Substitutions in a nanobody against a YbjN domain-containing protein

The nanobody covered a surface of β-strands and adjoining loops on a YbjN domain-containing protein from Paracoccaceae, where aromatic and aliphatic side chains lay among charged ones. All structures and outcomes here are predictions, with no experimental measurements behind them.

Target sequence: MPAGHTAAETLDAGDPGVVAAVMQGNGYRAELAYEADGQAYIGSATQGLNFEVDFYFCTGGRDCKLMAFLASFTLDEDVPVAMADTWNQEHIFGRAFLGQEPDRIYIDHVVLTEGGLTRENLAYVLSSWNNVIVEFADAIGYR

Starting nanobody sequence: DVQLVESGGGLVQPGGSLRLSCAASESILTYYASAWYRQGPGEQRELVAVILGSGLIFYADSVKGRFTISRDNAKNMVYLLMSNLRPEDTAVYYCNRGRGTPWGQGTQVTVSS

This is the structural model for those sequences.
């Protein structure tokens, strides 16, 4: 590092292995896997709620430019059409959405990884995601 | 089992436009992102555009501002509108409709005078 530089050390958060290691170091299960086309993802859970982290725009399974946290919930009854919009109007972290499945609702969060993240920043992202999906599960009546 | 069929490729002059389509044999869960990849001669397949289940859209830097991905869930279709085409866009284009979905045969796009 050049003399006089005070910037915080950044992680290569475009490397799914680095992200998985940070998740594990913060107490999350982080099961890194690759699809046949080399696309990486991490399977995880918090407080009994499953989620995954998907990586996009990678080169050789690394140097990924973004990652997306994603969770889905299947309810006992059809999801009210306004449920995702109500959540989104009240929250700035975690975007809810519906699909064609009548009893499922989804939430995601996208993080750009180009340029790197500090270890502390990634830890804050993880804790925020944990809080959001727990809060979301309560709001939709899943728990 | 889901099968994908890409169409809409062809020969076009530089600066031209093409619209690719991706049909799937069955409905695909919203959970899965839809994407377009391309593979040039002697190259590895690369992601050029993705639309997440949420509807968020991202592009490779090389195509940003020129390509547009879209999805019609009612028709179970994904599209790629390619504008201002360049010779380096020459490739076989493949769609992907989520993990576990087999690759289709792709559709050839050739940009030359």
């Amino acid at each position: 590092m050049p003399a006089g530089h005070t910037a915080a050390e950044t992680l290569d958060a475009g490397d799914p292995g680095v992200v998985a290691a940070v998740m594990q170091g913060n107490g999350y299960r982080a099961e890194l896997a690759y699809e046949a086309d080399g696309q990486a993802y991490i399977g995880s859970a918090t407080q009994g709620l499953n989620f995954e982290v998907d990586f996009y725009f990678c080169t050789g399974g690394r140097d990924c430019k973004l990652m997306a946290f994603l969770a889905s919930f299947t309810l006992d009854e059809d999801v009210p059409v306004a449920m995702a919009d109500t959540w989104n109007q009240e929250h700035i972290f975690g975007r809810a959405f519906l699909g064609q499945e009548p009893d499922r609702i989804y939430i995601d969060h996208v993080v750009l990884t180009e340029g790197g993240l500090t270890r502390e920043n990634l830890a804050y992202v993880l804790s925020s995601w944990n809080n959001v999906i727990v809060e979301f599960a309560d709001a939709i009546g899943y728990r | 089992d889901v099968q994908l069929v890409e169409s809409g490729g062809g020969l076009v002059q530089p600066g031209g436009s093409l619209r690719l389509s991706c049909a799937a044999s069955e409905s695909i869960l919203t959970y899965y992102a839809s994407a377009w990849y391309r593979q040039g001669p002697g190259e590895q397949r690369e992601l050029v555009a993705v639309i997440l289940g949420s509807g968020l859209i991202f592009y490779a830097d090389s195509v940003k501002g020129r390509f547009t991905i879209s999805r019609d869930n009612a028709k179970n279709m994904v599209y790629l509108l390619m504008s201002n085409l360049r010779p380096e866009d020459t490739a076989v284009y493949y769609c992907n409709r989520g993990r576990g979905t087999p690759w289709g045969q792709g559709t050839q796009v050739t940009v030359s005078s």

Residues are numbered sequentially along each chain, without an antibody numbering scheme. Every substitution was made in the binder, and each mutant was compared with the parent sequence, meaning the best design up to that point.

The first mutant combined L29S and A33Y in CDR1 and scored far below the starting sequence. L29 had rested against target E101, which serine only grazed. Y33 kept alanine's contact with target Y56 and added a hydrogen bond to target D37. Lost packing at 29 or excess bulk at 33 may have outweighed that bond.

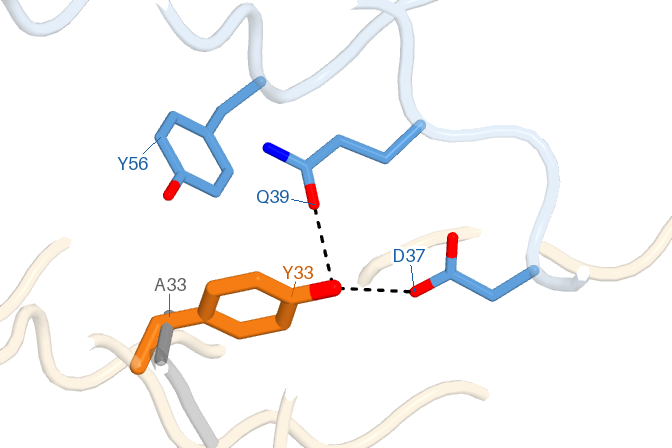
A33Y is shown with the old side chain gray, the new one orange, and target residues D37, Q39 and Y56 blue. In every panel, a dashed line is a polar contact in that particular model; the text follows the consensus of the predictions, so the two can differ.

T30Y with A33M was predicted to be deleterious. T30 had lain against target F97, G99 and Y106 and hydrogen-bonded to E101 and the Q100 backbone. Tyrosine held none of these contacts, and M33 scarcely reached target Y56. The binder shifted, suggesting that one or both larger side chains fitted poorly.

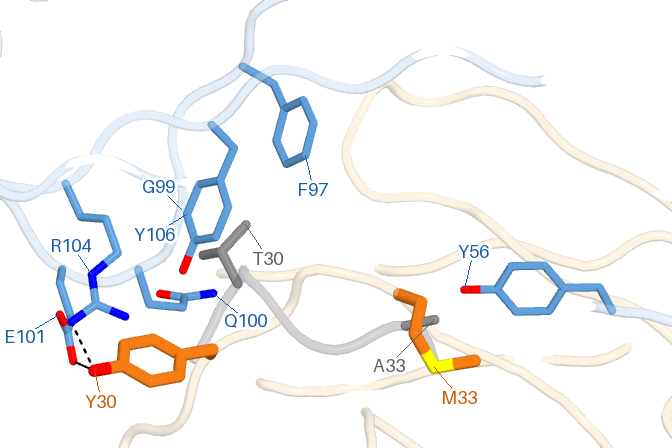
T30Y and A33M are shown with target Y56, F97, G99, Q100, E101 and Y106.

A mutant carrying T30L, Y31R and, in CDR3, N96R scored below the parent sequence. L30 touched only target G99. Y31 had hydrogen-bonded to target E52 and contacted L70, S72 and Y106, whereas arginine retained only Y106. A new salt bridge between R96 and target D37 apparently could not offset the CDR1 losses.

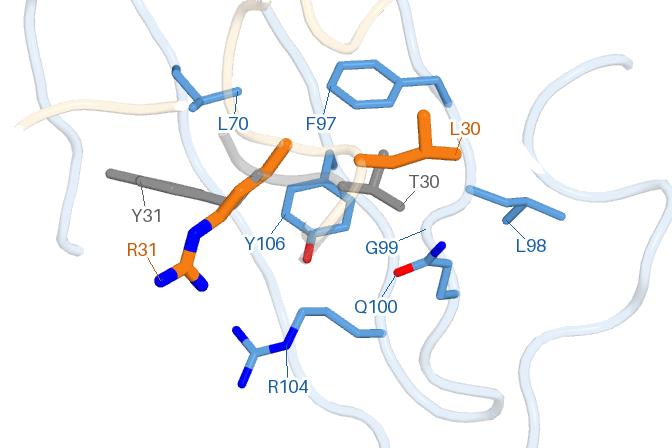
Y31R and T30L appear beside target L70, F97, G99 and Y106.

Pairing T30S with L52P in CDR2 was predicted to be strongly deleterious. The mutant could not be placed reliably on the target, so its contacts were unknown. L52 had leaned on target Y56, and proline might have removed that support or distorted the backbone, but its effect could not be separated from that of T30S.

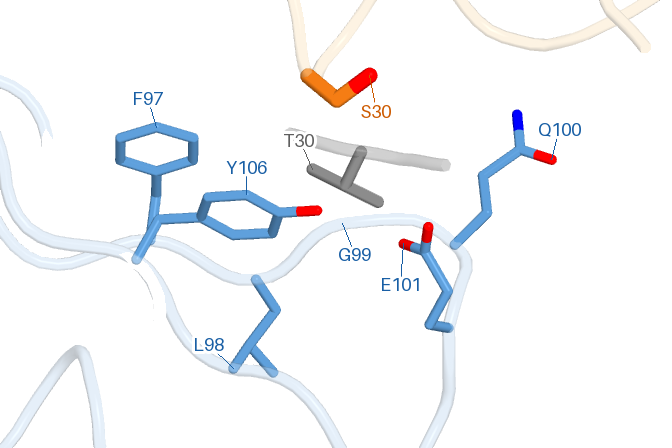
T30S is shown near target F97, G99, Q100, E101 and Y106.

S54R, alone in CDR2, scored far below the parent sequence. Serine had sat against target F97, hydrogen-bonding to target D108 and, through its own backbone, to target R95. No dependable binding geometry emerged for the mutant. A long, positive side chain probably suited neither the available space nor the neighboring target arginine.

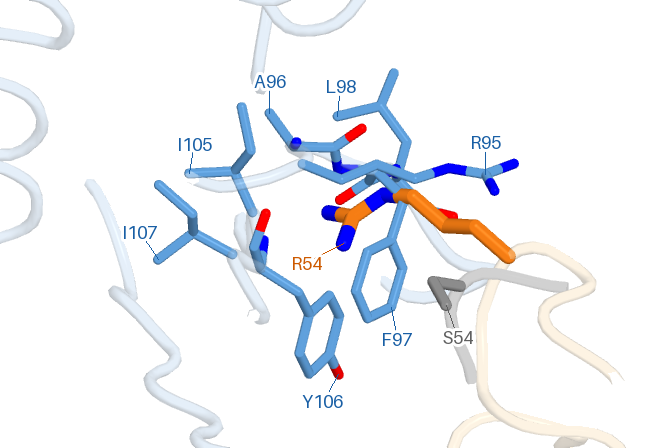
S54R is laid onto the earlier design's pose, beside target R95, F97 and Y106.

For T30S with S54N, the prediction was strongly deleterious. Asparagine preserved the hydrogen bonds to target R95 and D108, but S30 lost threonine's contacts, and binder Y31 came away from target L70 and Y106. The visible damage lay mostly in CDR1, although either substitution could have caused it.

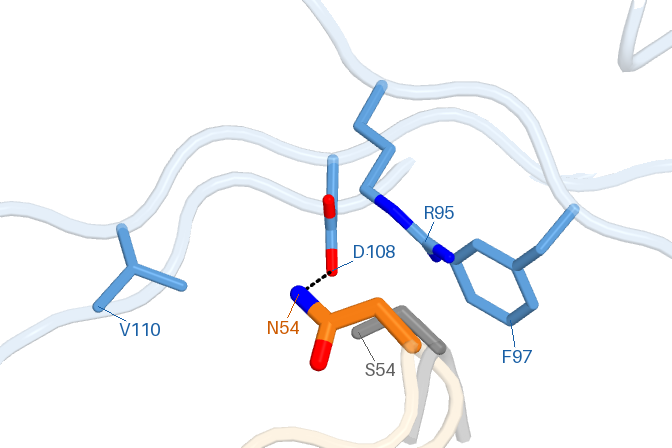
S54N appears with target R95, F97, D108 and V110.

The combination of T30L with L56Q and F58L in CDR2 scored far below the parent sequence. L56 had contacted target R95, and F58 had covered the hydrophobic target residues F57, L66 and V110. Removing that ring along with the T30 hydroxyl plausibly weakened two parts of the interface, but the modelled complex was too uncertain to show this.

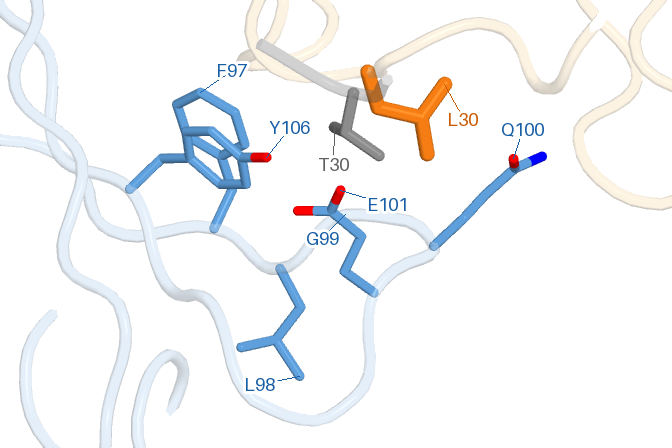
T30L is shown beside target F97, G99, Q100, E101 and Y106.

S54L by itself was predicted to be strongly deleterious. Leucine, which has no hydroxyl to offer target D108, made no lasting contact. The binder shifted, separating its Y31 from target L70 and Y106 and its A33 from target Y56, though F58 gained target L112. Together with S54R, this suggested that position 54 needed a small polar residue.

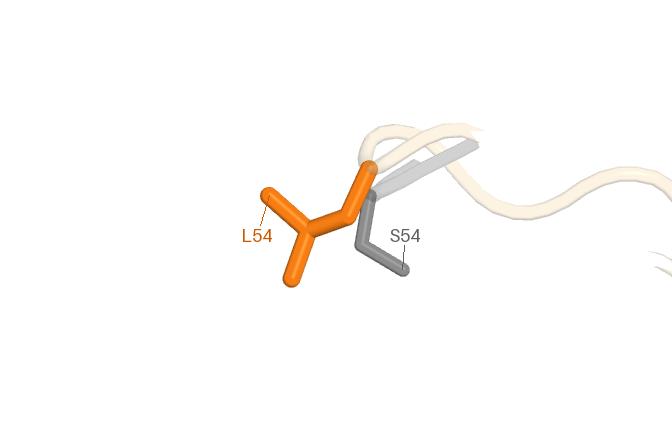
S54L is shown with the old binder laid onto the new pose and no target residue near enough to draw.

L29F with A33G scored above the parent sequence. Neither new residue touched the target consistently, so their predecessors' contacts with target E101 and Y56 were lost. Elsewhere, binder S27 gained a hydrogen bond to target Q100, and binder Y32 gained one to target E52. The benefit may therefore have come from a resettling of CDR1. Both substitutions were carried forward.

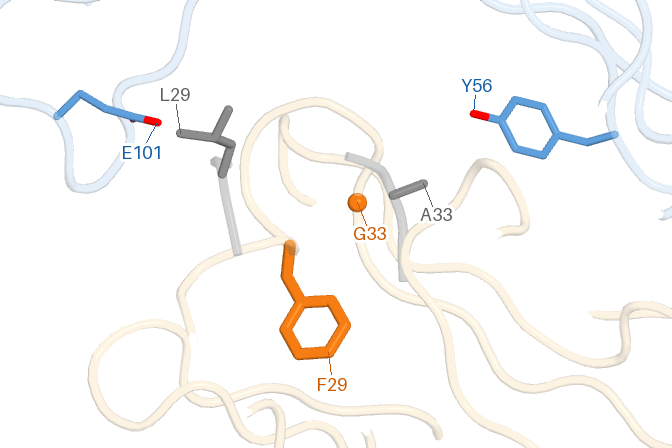
A33G and L29F appear with target Y56 and E101.

In this new background, T30N was predicted to be deleterious. Threonine had contacted target G99 and Y106; asparagine gave up Y106 but hydrogen-bonded to target E101 and the Q100 backbone. Binder Y31 also regained target E52, while binder Y32 lost target D54, and binder G98 and R99 lost target Q39. The added hydrogen bonds seemed to come at the expense of the fit elsewhere.

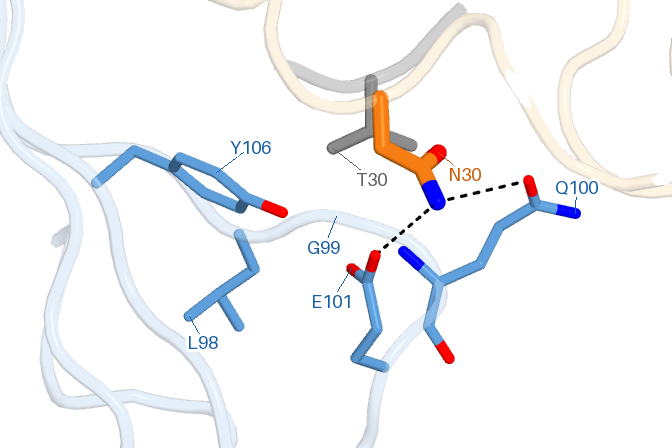
T30N is shown with target G99, Q100, E101 and Y106.

The single substitution Y31P was predicted to be beneficial. Proline kept tyrosine's contacts with target L70 and Y106 and exchanged S72 for F97. Binder F29 now settled against target F97, G99 and Q100, although T30 disengaged and Y32 lost its hydrogen bond to target E52. Because proline restricts the backbone, it may have held CDR1 in a shape that brought the F29 ring onto the target. Y31P joined the parent sequence.

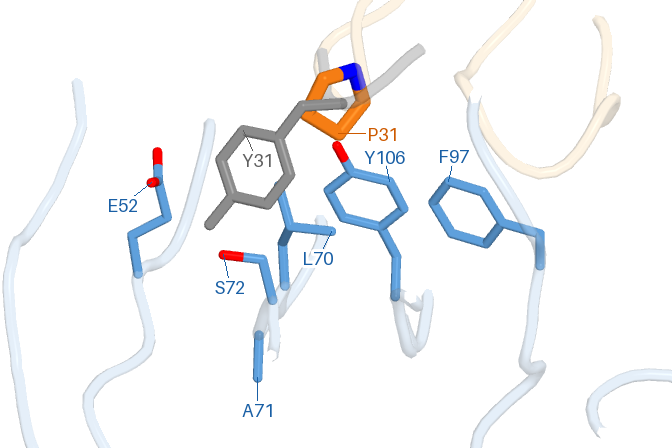
Y31P appears among target E52, L70, S72, F97 and Y106.

Together, S27H, S54L and F58W scored below the parent sequence. The binder adopted a different pose, in which H27 lost serine's marginal contact with target Q100 and L54 touched nothing steadily. W58 left the hydrophobic patch for target K65 and E114, hydrogen-bonding to the latter. S54L had already been deleterious alone, so the other two could not be judged.

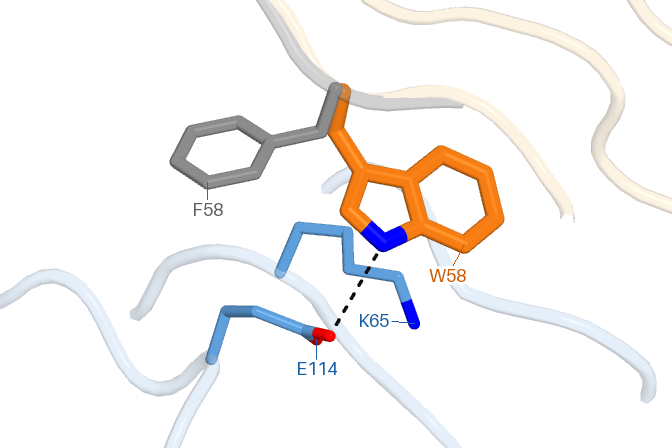
F58W is shown with target K65 and E114, the old binder laid onto the new pose.

S54V, F58L and the CDR3 substitution R99A were jointly predicted to be deleterious. R99 had lain against target Y41 and formed salt bridges with E35, E52 and D54, an acidic cluster whose charge alanine cannot balance. In the rearranged complex, A99 met target Y56, V54 met target L112, and L58 met target K65 and E114. Three likely anchors had changed at once, leaving the share of each unknown.

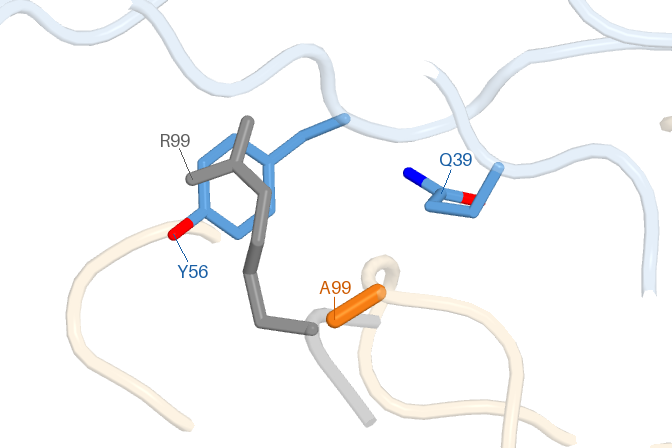
R99A is shown with target Q39 and Y56, the old binder laid onto the new pose.

The mutant with F29Y, G98Q and R99H scored below the parent sequence. Y29 kept target G99 and Q100 but lost the rings of F97 and Y106, while Q98 gained a contact with target Y56 that glycine had lacked. H99 hydrogen-bonded to target E35 and D54 without forming salt bridges. Being mostly uncharged, histidine was probably a poorer partner for these acids, though the lost aromatic packing may also have mattered.

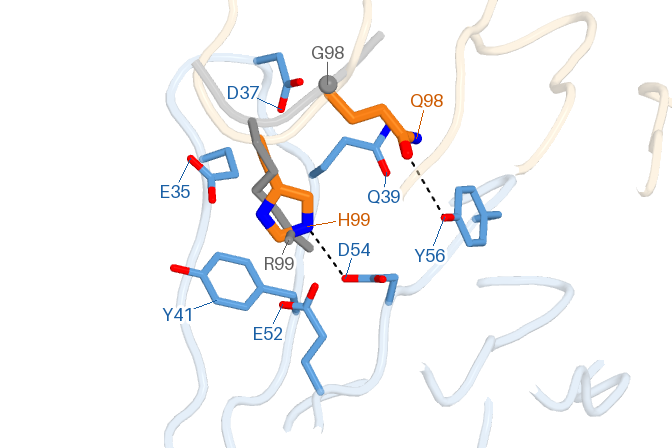
R99H and G98Q appear with target E35, Y41, E52, D54 and Y56.

Combining T30S and Y32T in CDR1 with T101G in CDR3 was predicted to be beneficial. Positions 30 and 101 made no persistent contact before or after. T32 kept the backbone hydrogen bond to target Y56 but shed tyrosine's contacts with E52 and L70. In the binder framework, Q44 gained a hydrogen bond to the backbone of target G60, and W103 gained one to target D37. The substituted residues' own contacts did not explain the gain, and all three were retained.

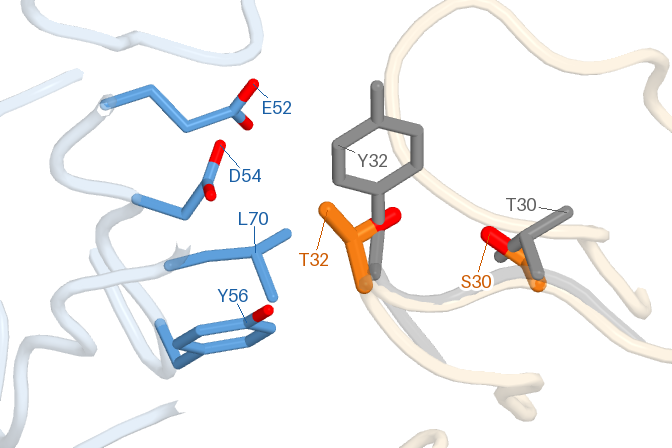
Y32T and T30S are shown with target E52, D54, Y56 and L70.

L52V with G53I in CDR2 scored far below this parent sequence. The binder took a different pose, with position 52 moving from target Y56 to F57 and L66. G53 had just brushed target F97, and isoleucine found no stable partner. Two adjacent β-branched residues may have been incompatible with the loop's shape.

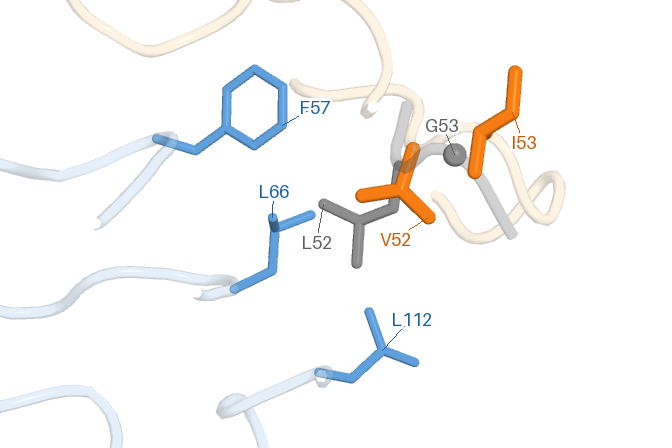
L52V and G53I appear with target F57, L66 and L112, the old binder laid onto the new pose.

The best design thus carried L29F, T30S, Y31P, Y32T, A33G and T101G. It scored far above the starting nanobody, and its interface was predicted with confidence.

Final sequence: DVQLVESGGGLVQPGGSLRLSCAASESIFSPTGSAWYRQGPGEQRELVAVILGSGLIFYADSVKGRFTISRDNAKNMVYLLMSNLRPEDTAVYYCNRGRGGPWGQGTQVTVSS

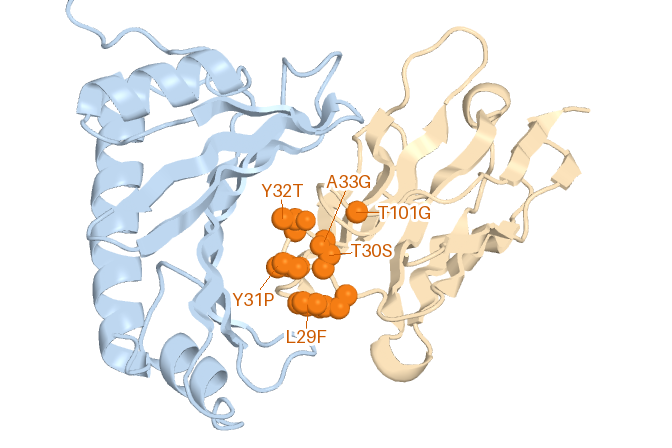
The final complex is shown with the target pale blue, the binder pale orange, and side chains that differ from the start as orange spheres.

Against this target, the predictions favored a CDR1 with phenylalanine at 29 and proline at 31, both covering target F97 and Y106. They also favored a small hydrogen-bonding serine at 54 facing target D108, and arginine at 99 among target E35, E52 and D54. Hydrophobic binder residues L47, V50, L52 and F58 covered the patch around target Y56 and F57, supplemented by polar contacts from binder S27, T32, Q44, D61 and W103. Single substitutions supported the choices at 31 and 54, whereas the rest were inferred from combined substitutions or contacts alone.

The predictions disfavored larger residues at 54 and, in combined mutants, bulk at 33 or replacement of L52, F58 or R99. Position 30 depended on context, since its replacement accompanied a gain only after it had left the interface. New hydrogen bonds and salt bridges generally did not rescue a mutant that disturbed the established packing.